The target is a phytanoyl-CoA dioxygenase family protein from the FCB group of bacteria: MSNEDPSRFPELGYCLFRDGLSPAALEPYSTYVDEALAEGRPLGEMHAFVASWRSLCCHPKILRALEASLGTPELILFFSSAFVKQPHDAKRVDWHQDNTYWPAISGTDVVTVWVALDEVDEENSCMNVVPRSHAGYRELEMIPVEEEKGAMLGRRVEVTAEMSSSAVPMILKAGEFSIHDSHLVHGSAPNHSSRRRGGYTIRYGNALTTKVDLALHKYGDHEALPVYYVRGEGTGLHDGYVDVRALSGEW

The starting binder is a nanobody of 126 residues: EVQLLESGGGLVQPGGSLRLSCAASGFEFDIFAMSWVRQAPGKGPEWVSGIDPMGFNMYYADSVQGRFTISRDNSKNTLYLQMNSLRAEDTAVYYCARSPWTLVAFARKVDGFDSRGQGTLVTVSS

This is the structural model for those sequences.
Amino acid sequence: MSNEDPSRFPELGYCLFRDGLSPAALEPYSTYVDEALAEGRPLGEMHAFVASWRSLCCHPKILRALEASLGTPELILFFSSAFVKQPHDAKRVDWHQDNTYWPAISGTDVVTVWVALDEVDEENSCMNVVPRSHAGYRELEMIPVEEEKGAMLGRRVEVTAEMSSSAVPMILKAGEFSIHDSHLVHGSAPNHSSRRRGGYTIRYGNALTTKVDLALHKYGDHEALPVYYVRGEGTGLHDGYVDVRALSGEW
Amino acid sequence: EVQLLESGGGLVQPGGSLRLSCAASGFEFDIFAMSWVRQAPGKGPEWVSGIDPMGFNMYYADSVQGRFTISRDNSKNTLYLQMNSLRAEDTAVYYCARSPWTLVAFARKVDGFDSRGQGTLVTVSS
């Protein structure tokens, strides 16, 4: 499939990867998410605060997929969050580009890996993408949503009929993952099904072309949210980055 | 100009409920993490709850966990705090606060905000 060929990522703006995590490898993360949801605990920035989730973000299959898609071994990691739609969840995420929400992040080759925690398809609110909509790295015009009920965002990208008709559903088995460009138009419908829809989003960049404004990349009581250097030969290593290779000695 | 206007405070008996609202204007509300901060009489300010820009993740101080629910409606530029099972120690002026760090979910301390409203008083008394 051409959308499973990472060499097509620059053209298409997304790619699907079928060689993902096994059910056994996925289970600890699914259990963590189940427990967090039951306890009302947040699922944001786990790569920074939970070592096992940072290890997932550094998984060889993911890092190799990124290198193949971006054409660089020099990778940084700066955000992550699990995003779950329960059965019969009326919430939708309207058409948008991720870059709109990341004022501290600029440059090129800013991407999201989406790891399926549950099997996802059109019945349980898989993501839909508009292929090639990242072209030119343009910030597209946002308009207010007309339907307020269920809207997670207050604004959306205005898509043409051609764009809408060309949209592709991101169908993944549990443990599989996709990569999409920060400027790729995407969204997801409500989950009208009886199946949960969970995914772990992990935000990476090409350490040579992605720029992070470290003064803006913070959390809590003004402490920096780390930017991790997760792969490479040191060329893209910035003094403000946390070198994961030095922390574990294994990556 | 950034404007944050809180409302919904008042006098309520212990065990009661109140819903606070914060109307935001003058900025792109949906790209900022938002928080509720409170200040009891004679005490320093205390962070209460925070919510990320898209509303996917919500955070709470231990003192309010399980009783308070933060939410936002990005189509109406409004932040909410549903307060249930209120206690006398919840008596405070409650402020809506904007994080200056739009990528980071929340400042958990009160000196991390670049804007706040004038506050709304909640009094919990029998």
């Amino acid at each position: 499939m051409s959308n499973e060929d990472p060499s097509r990522f620059p053209e298409l703006g997304y790619c699907l990867f079928r060689d993902g995590l096994s059910p056994a490898a996925l289970e600890p993360y699914s259990t963590y998410v189940d427990e967090a949801l039951a306890e009302g605990r947040p699922l944001g920035e786990m790569h920074a605060f939970v070592a096992s989730w940072r290890s997932l973000c550094c998984h060889p299959k993911i890092l190799r997929a990124l290198e193949a898609s971006l054409g660089t071994p020099e990778l940084i990691l700066f955000f992550s969050s699990a995003f779950v739609k329960q059965p019969h969840d009326a919430k939708r995420v309207d058409w948008h580009q991720d870059n709109t929400y990341w004022p501290a992040i600029s440059g090129t080759d800013v991407v999201t890996v989406w790891v399926a925690l549950d099997e996802v398809d059109e019945e349980n609110s898989c993501m839909n993408v508009v292929p090639r909509s990242h072209a030119g790295y343009r910030e597209l015009e946002m308009i207010p949503v007309e339907e307020e009920k269920g809207a997670m965002l207050g604004r959306r990208v205005e898509v043409t009929a051609e764009m809408s008709s060309s949209a592709v559903p991101m169908i993944l088995k549990a443990g599989e993952f996709s990569i999409h460009d920060s400027h790729l138009v995407h969204g997801s419908a409500p989950n009208h099904s009886s199946r949960r829809r969970g995914g772990y989003t992990i935000r990476y960049g090409n350490a040579l072309t992605t720029k992070v404004d470290l003064a803006l990349h913070k959390y809590g009581d003004h402490e920096a949210l780390p930017v991790y250097y997760v792969r490479g030969e040191g060329t893209g290593l910035h003094d403000g980055y946390v070198d994961v290779r030095a922390l574990s000695g294994e990556w | 100009e950034v404007q944050l206007l809180e409302s919904g405070g008042g006098l309520v008996q212990p065990g009661g409920s109140l819903r606070l609202s914060c109307a935001a204007s003058g900025f792109e509300f949906d790209i900022f993490a938002m928080s509720w901060v409170r200040q009891a009489p004679g005490k320093g300010p205390e962070w209460v709850s925070g919510i990320d820009p898209m509303g996917f993740n919500m955070y709470y101080a231990d003192s309010v966990q399980g009783r308070f629910t933060i939410s936002r409606d990005n189509s109406k530029n409004t932040l909410y705090l549903q307060m249930n099972s209120l206690r006398a120690e919840d008596t405070a002026v409650y402020y809506c606060a904007r994080s200056p760090w739009t990528l980071v979910a929340f400042a958990r301390k009160v000196d991390g905000f670049d804007s706040r409203g004038q506050g709304t008083l909640v009094t919990v008394s029998s």

The site is built mostly from loops. The nanobody's first binding loop, CDR1, meets target Y101 and R155. CDR2 covers a hydrophobic patch formed by target F83, V93, M152 and L153, and extends to P42. CDR3 lies against target P103 and the stretch from L216 to L225. Residues are numbered sequentially along each chain, without an antibody numbering scheme. All structures and binding effects here are computed, and none has been measured in a laboratory.

Each round alters the baseline, meaning the best design so far. The first substitution is F56R in CDR2, and in terms of predicted binding it is a step backward. Binder F56 rests against target F83, V93 and M152, whereas the arginine variant cannot be placed reliably. A likely reason is that these nonpolar neighbours offer a charged side chain little in return for the water it gives up.

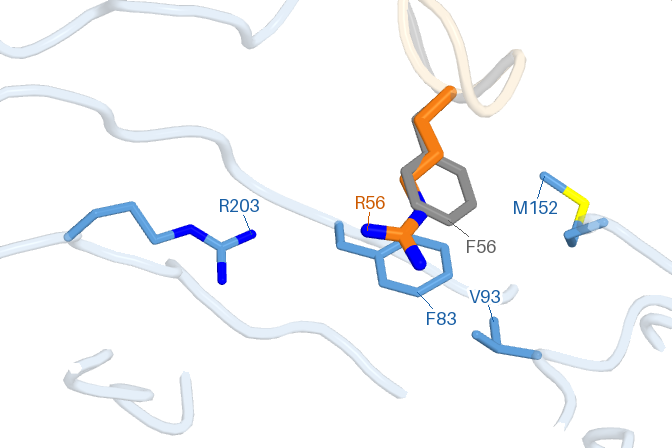
F56R laid onto the earlier design's pose, with the old side chain in gray, the new one in orange, and target F83, V93, M152 and R203 in blue. Here and below, any dashes link polar atoms that lie close in one sampled model; some don't hold up in repeat predictions, and the text doesn't count them.

Round two modifies CDR3 through V104R, and predicted affinity falls. Binder V104 sits against target Y219 and L225, and with arginine there, no dependable structure emerges. Arginine is much longer than valine as well as charged, so either crowding or polarity could be responsible.

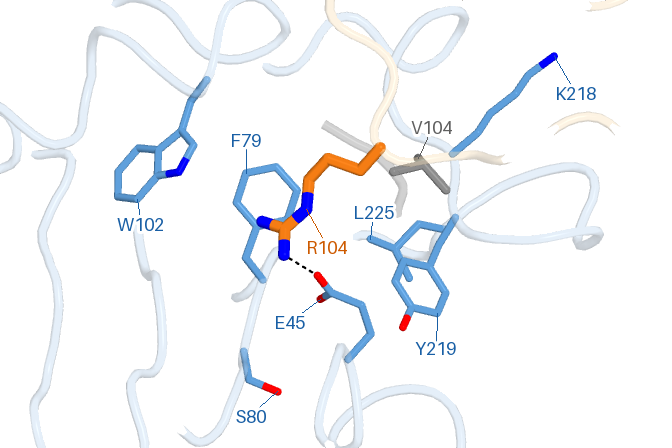
V104R, with target residues including F79, Y219 and L225.

In round three, it would seem that V104A leaves modelled affinity higher. Alanine gives up the valine's packing against target Y219 and L225 and only grazes K218 and Y219, so the contacts alone do not explain the gain. Perhaps a smaller side chain lets CDR3 settle more comfortably, which would also fit the result with arginine. V104A joins the baseline.

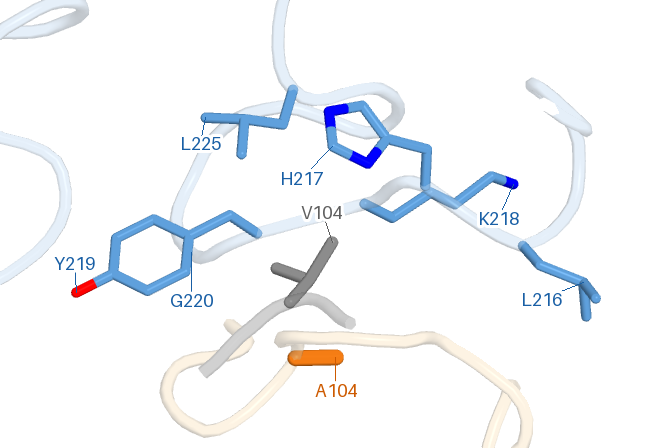
V104A, with target residues including K218, Y219 and L225.

Round four tries F106N, also in CDR3, which makes predicted binding essentially no different. Binder F106 lies against target G220, and their backbones share a hydrogen bond. Asparagine makes only glancing contact with G220 and D221, which suggests that the aromatic ring contributes little overall. The baseline keeps F106.

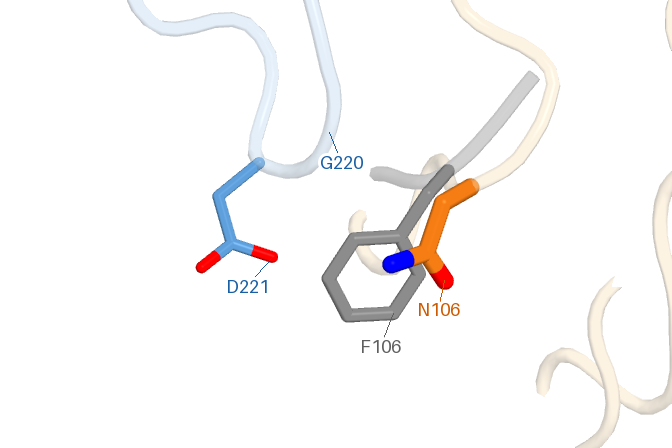
F106N beside target G220 and D221.

Under T102R, in round five, computed affinity moves sharply downward. In the baseline, the backbone of this CDR3 threonine hydrogen bonds to the backbone of target L216. The variant has no trustworthy placement. Arginine has the same backbone groups, so the trouble probably comes from its long, charged side chain, which may stop the loop from approaching closely.

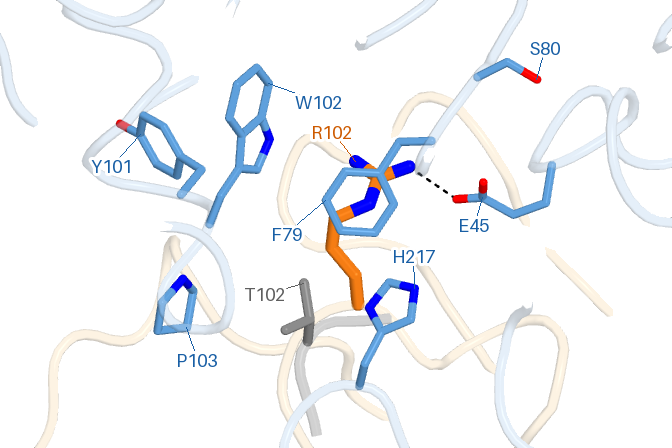
T102R, with target residues including Y101, W102, P103 and H217.

With D30L introduced into CDR1 in round six, predicted affinity falls steeply. Binder D30 forms a salt bridge with target R155, and it both touches and hydrogen bonds to target Y101. The leucine variant's binding arrangement is uncertain. Leucine branches much as aspartate does, but its side chain offers neither charge nor hydrogen bonding, which plausibly accounts for the loss.

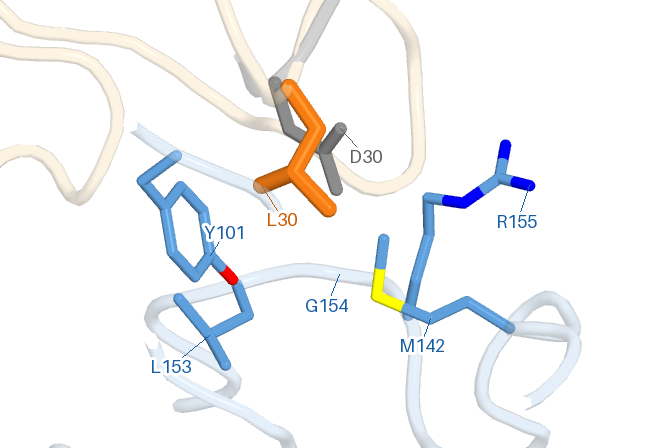
D30L, with target residues including Y101, G154 and R155.

Round seven pairs Y59M in CDR2 with P100S in CDR3, and in terms of modelled binding the pair is a step back from the baseline. Binder Y59 leans on target P42 and Y219 and hydrogen bonds to the latter, while binder P100 only brushes target L216. The new contacts cannot be read with confidence. Losing the tyrosine's hydroxyl could matter, as could losing the proline's rigidity, but this round cannot separate the two substitutions. Neither is kept.

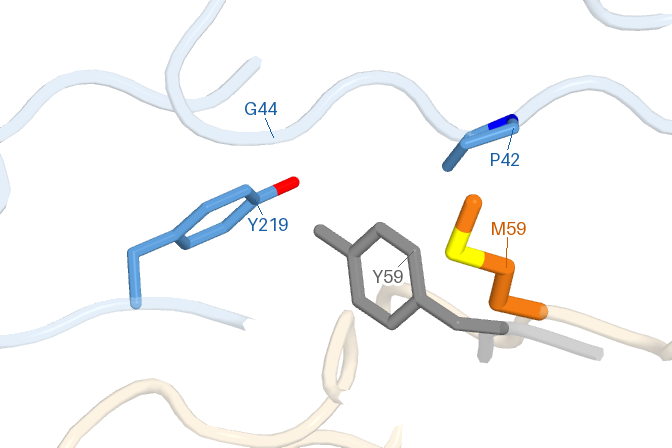
Y59M, with target P42, G44 and Y219.

Round eight changes the binder through D30N, and its expected affinity drops a long way. Asparagine is nearly the size of aspartate and can still hydrogen bond, in principle with target Y101, but it cannot form the salt bridge to target R155. No reliable structure is available to check this. Still, with leucine and asparagine both faring so poorly, the negative charge looks like the important property.

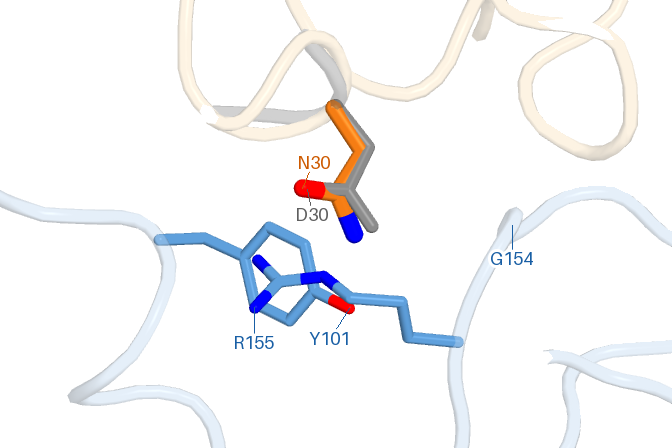
D30N laid onto the earlier design's pose, with target Y101, G154 and R155.

In round nine, I31Y in CDR1 appears to leave predicted affinity far lower. Binder I31 presses against target Y101, and the variant finds no convincing way to sit on the target. Two aromatic rings can pack well together, but only with enough room and a suitable angle. A space that suits isoleucine may be too tight for tyrosine.

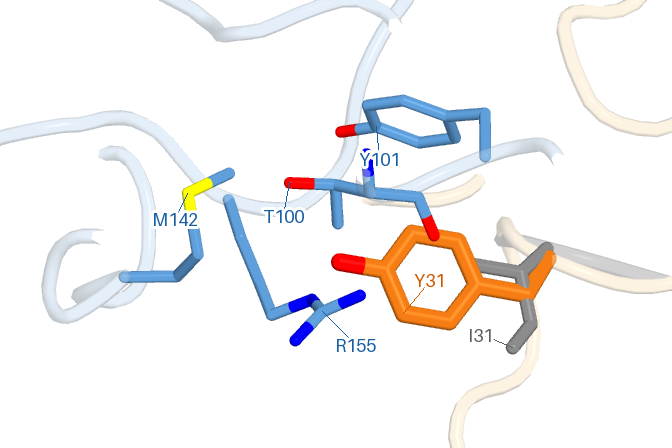
I31Y laid onto the earlier design's pose, with target T100, Y101, M142 and R155.

Round ten's substitution, M58T in CDR2, makes computed binding weaker. Binder M58 hardly reaches target P42, and the threonine variant cannot be positioned with any certainty, so contacts offer little explanation. One possibility is that threonine, which branches close to the backbone, disturbs its binder neighbours N57 and Y59, both of which engage the target.

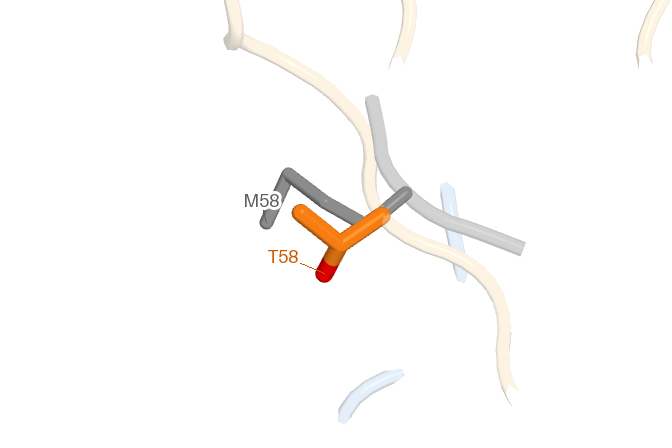
M58T, with no target residue near enough to be drawn.

Under F106H, in round eleven, predicted affinity scarcely moves. The phenylalanine's packing and backbone hydrogen bond with target G220 give way to a histidine lying against target Y219. This may be an even trade, and together with F106N it suggests a tolerant position. The baseline is still the starting design plus V104A.

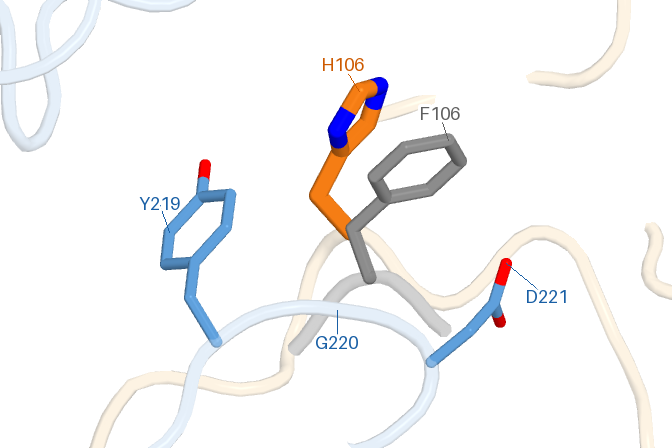
F106H, with target Y219, G220 and D221.

With F56L introduced in round twelve, modelled affinity rises. Leucine nestles against target F83 and M152, just as phenylalanine does in the baseline, and nearby binder M54 gains a contact with M152. Unlike arginine, leucine keeps this patch nonpolar, and its smaller size may let CDR2 fit more closely. F56L is carried forward alongside V104A.

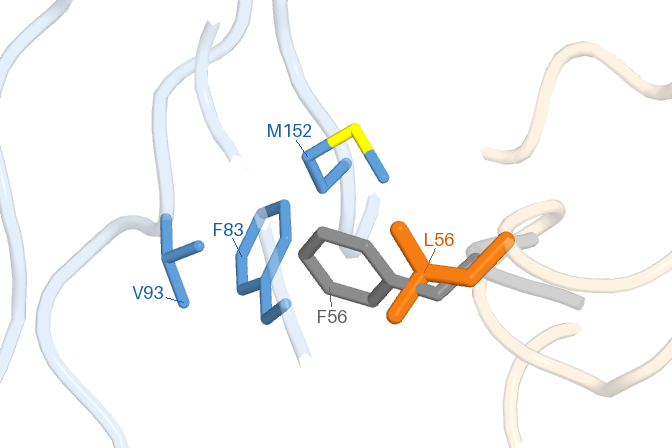
F56L, with target F83, V93 and M152.

Round thirteen tries A107N in CDR3, which for predicted binding is neither a gain nor a loss. Alanine skims target D221 and H222, and asparagine is just as lightly engaged with G220 and D221. The added amide seems to find no firm partner, and the baseline keeps A107.

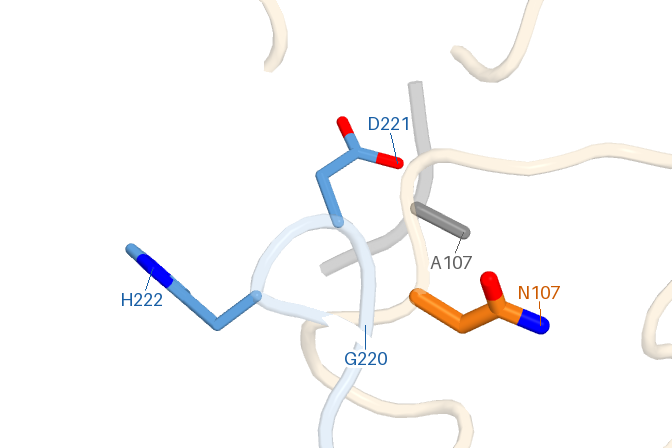
A107N, with target G220, D221 and H222.

Round fourteen modifies the binder through Y59M alone, and computed affinity falls heavily. Methionine preserves the contact with target P42 but loses the hydrogen bond to target Y219. The likely lesson is that a nonpolar contact is not enough here without the tyrosine's hydroxyl or rigid ring. Y59M could therefore explain the loss in round seven, although the baselines differ and the effect of P100S remains unknown.

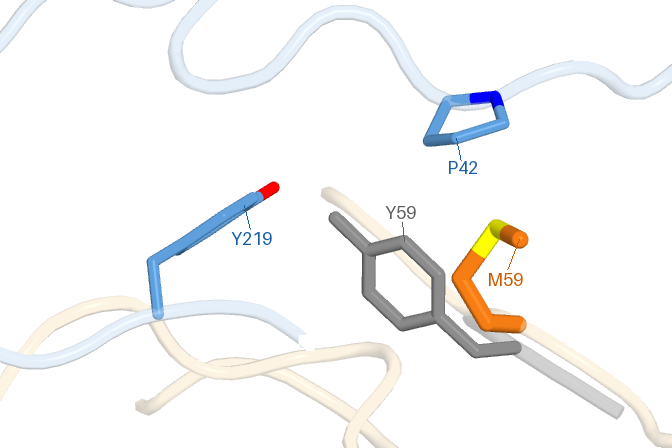
Y59M, with target P42 and Y219.

Round fifteen combines L103V and F106L in CDR3, and together they would seem to leave predicted affinity higher. Binder L103 rests on target F79, whereas valine contacts E45 and L225 as well. Binder F106, which in this baseline lies against target Y219 and G220 and shares a backbone hydrogen bond with D221, becomes a leucine that just grazes Y219. Elsewhere, binder L56 loses its contact with target M152. A better seat for the compact valine may outweigh these losses, but neither substitution is tested alone, so the credit belongs to the pair. Both are kept.

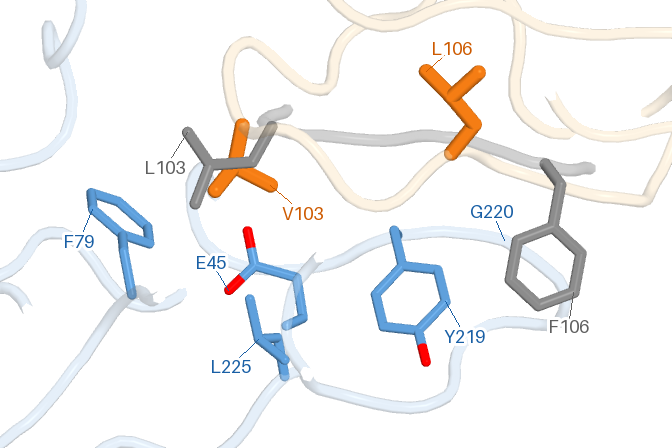
L103V and F106L, with target E45, F79, Y219, G220 and L225.

The best design overall carries F56L, L103V, V104A and F106L. It is predicted to bind far better than the start, with moderate confidence in its modelled interface.

Its sequence is: EVQLLESGGGLVQPGGSLRLSCAASGFEFDIFAMSWVRQAPGKGPEWVSGIDPMGLNMYYADSVQGRFTISRDNSKNTLYLQMNSLRAEDTAVYYCARSPWTVAALARKVDGFDSRGQGTLVTVSS

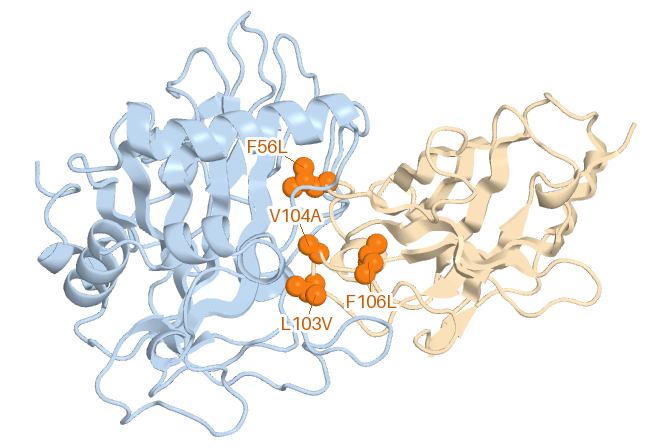
The whole final complex, with the target in pale blue, the binder in pale orange and the side chains that differ from the start as orange spheres.

So what does this target want from a binder? In CDR1, the predictions favor a negative charge at position 30, facing target R155, and isoleucine over tyrosine at 31, against target Y101. Binder E28 also forms a salt bridge with R155, though no round tests it.

In CDR2, they favor a medium-sized nonpolar residue at 56, against target F83, with methionine retained at 58 and tyrosine at 59. Several untested residues support this side of the modelled interface. Binder M54 covers target V93, M152 and L153, and binder N57 hydrogen bonds to target S81 and the backbone of L43 and G44. The nanobody's framework helps too, with N74 through K76 meeting the target loop that carries E148 and M152.

In CDR3, the predictions favor compact side chains: threonine at 102, alanine at 104 and, at least alongside L106, valine at 103. These are flanked by the untested binder W101, against target L216 and Y219, and binder K109, paired with target D221. Positions 106 and 107 appear more forgiving. The changes to avoid are arginine at 56, 102 or 104, a neutral residue at 30, a bulky ring at 31, threonine at 58 and methionine in place of Y59.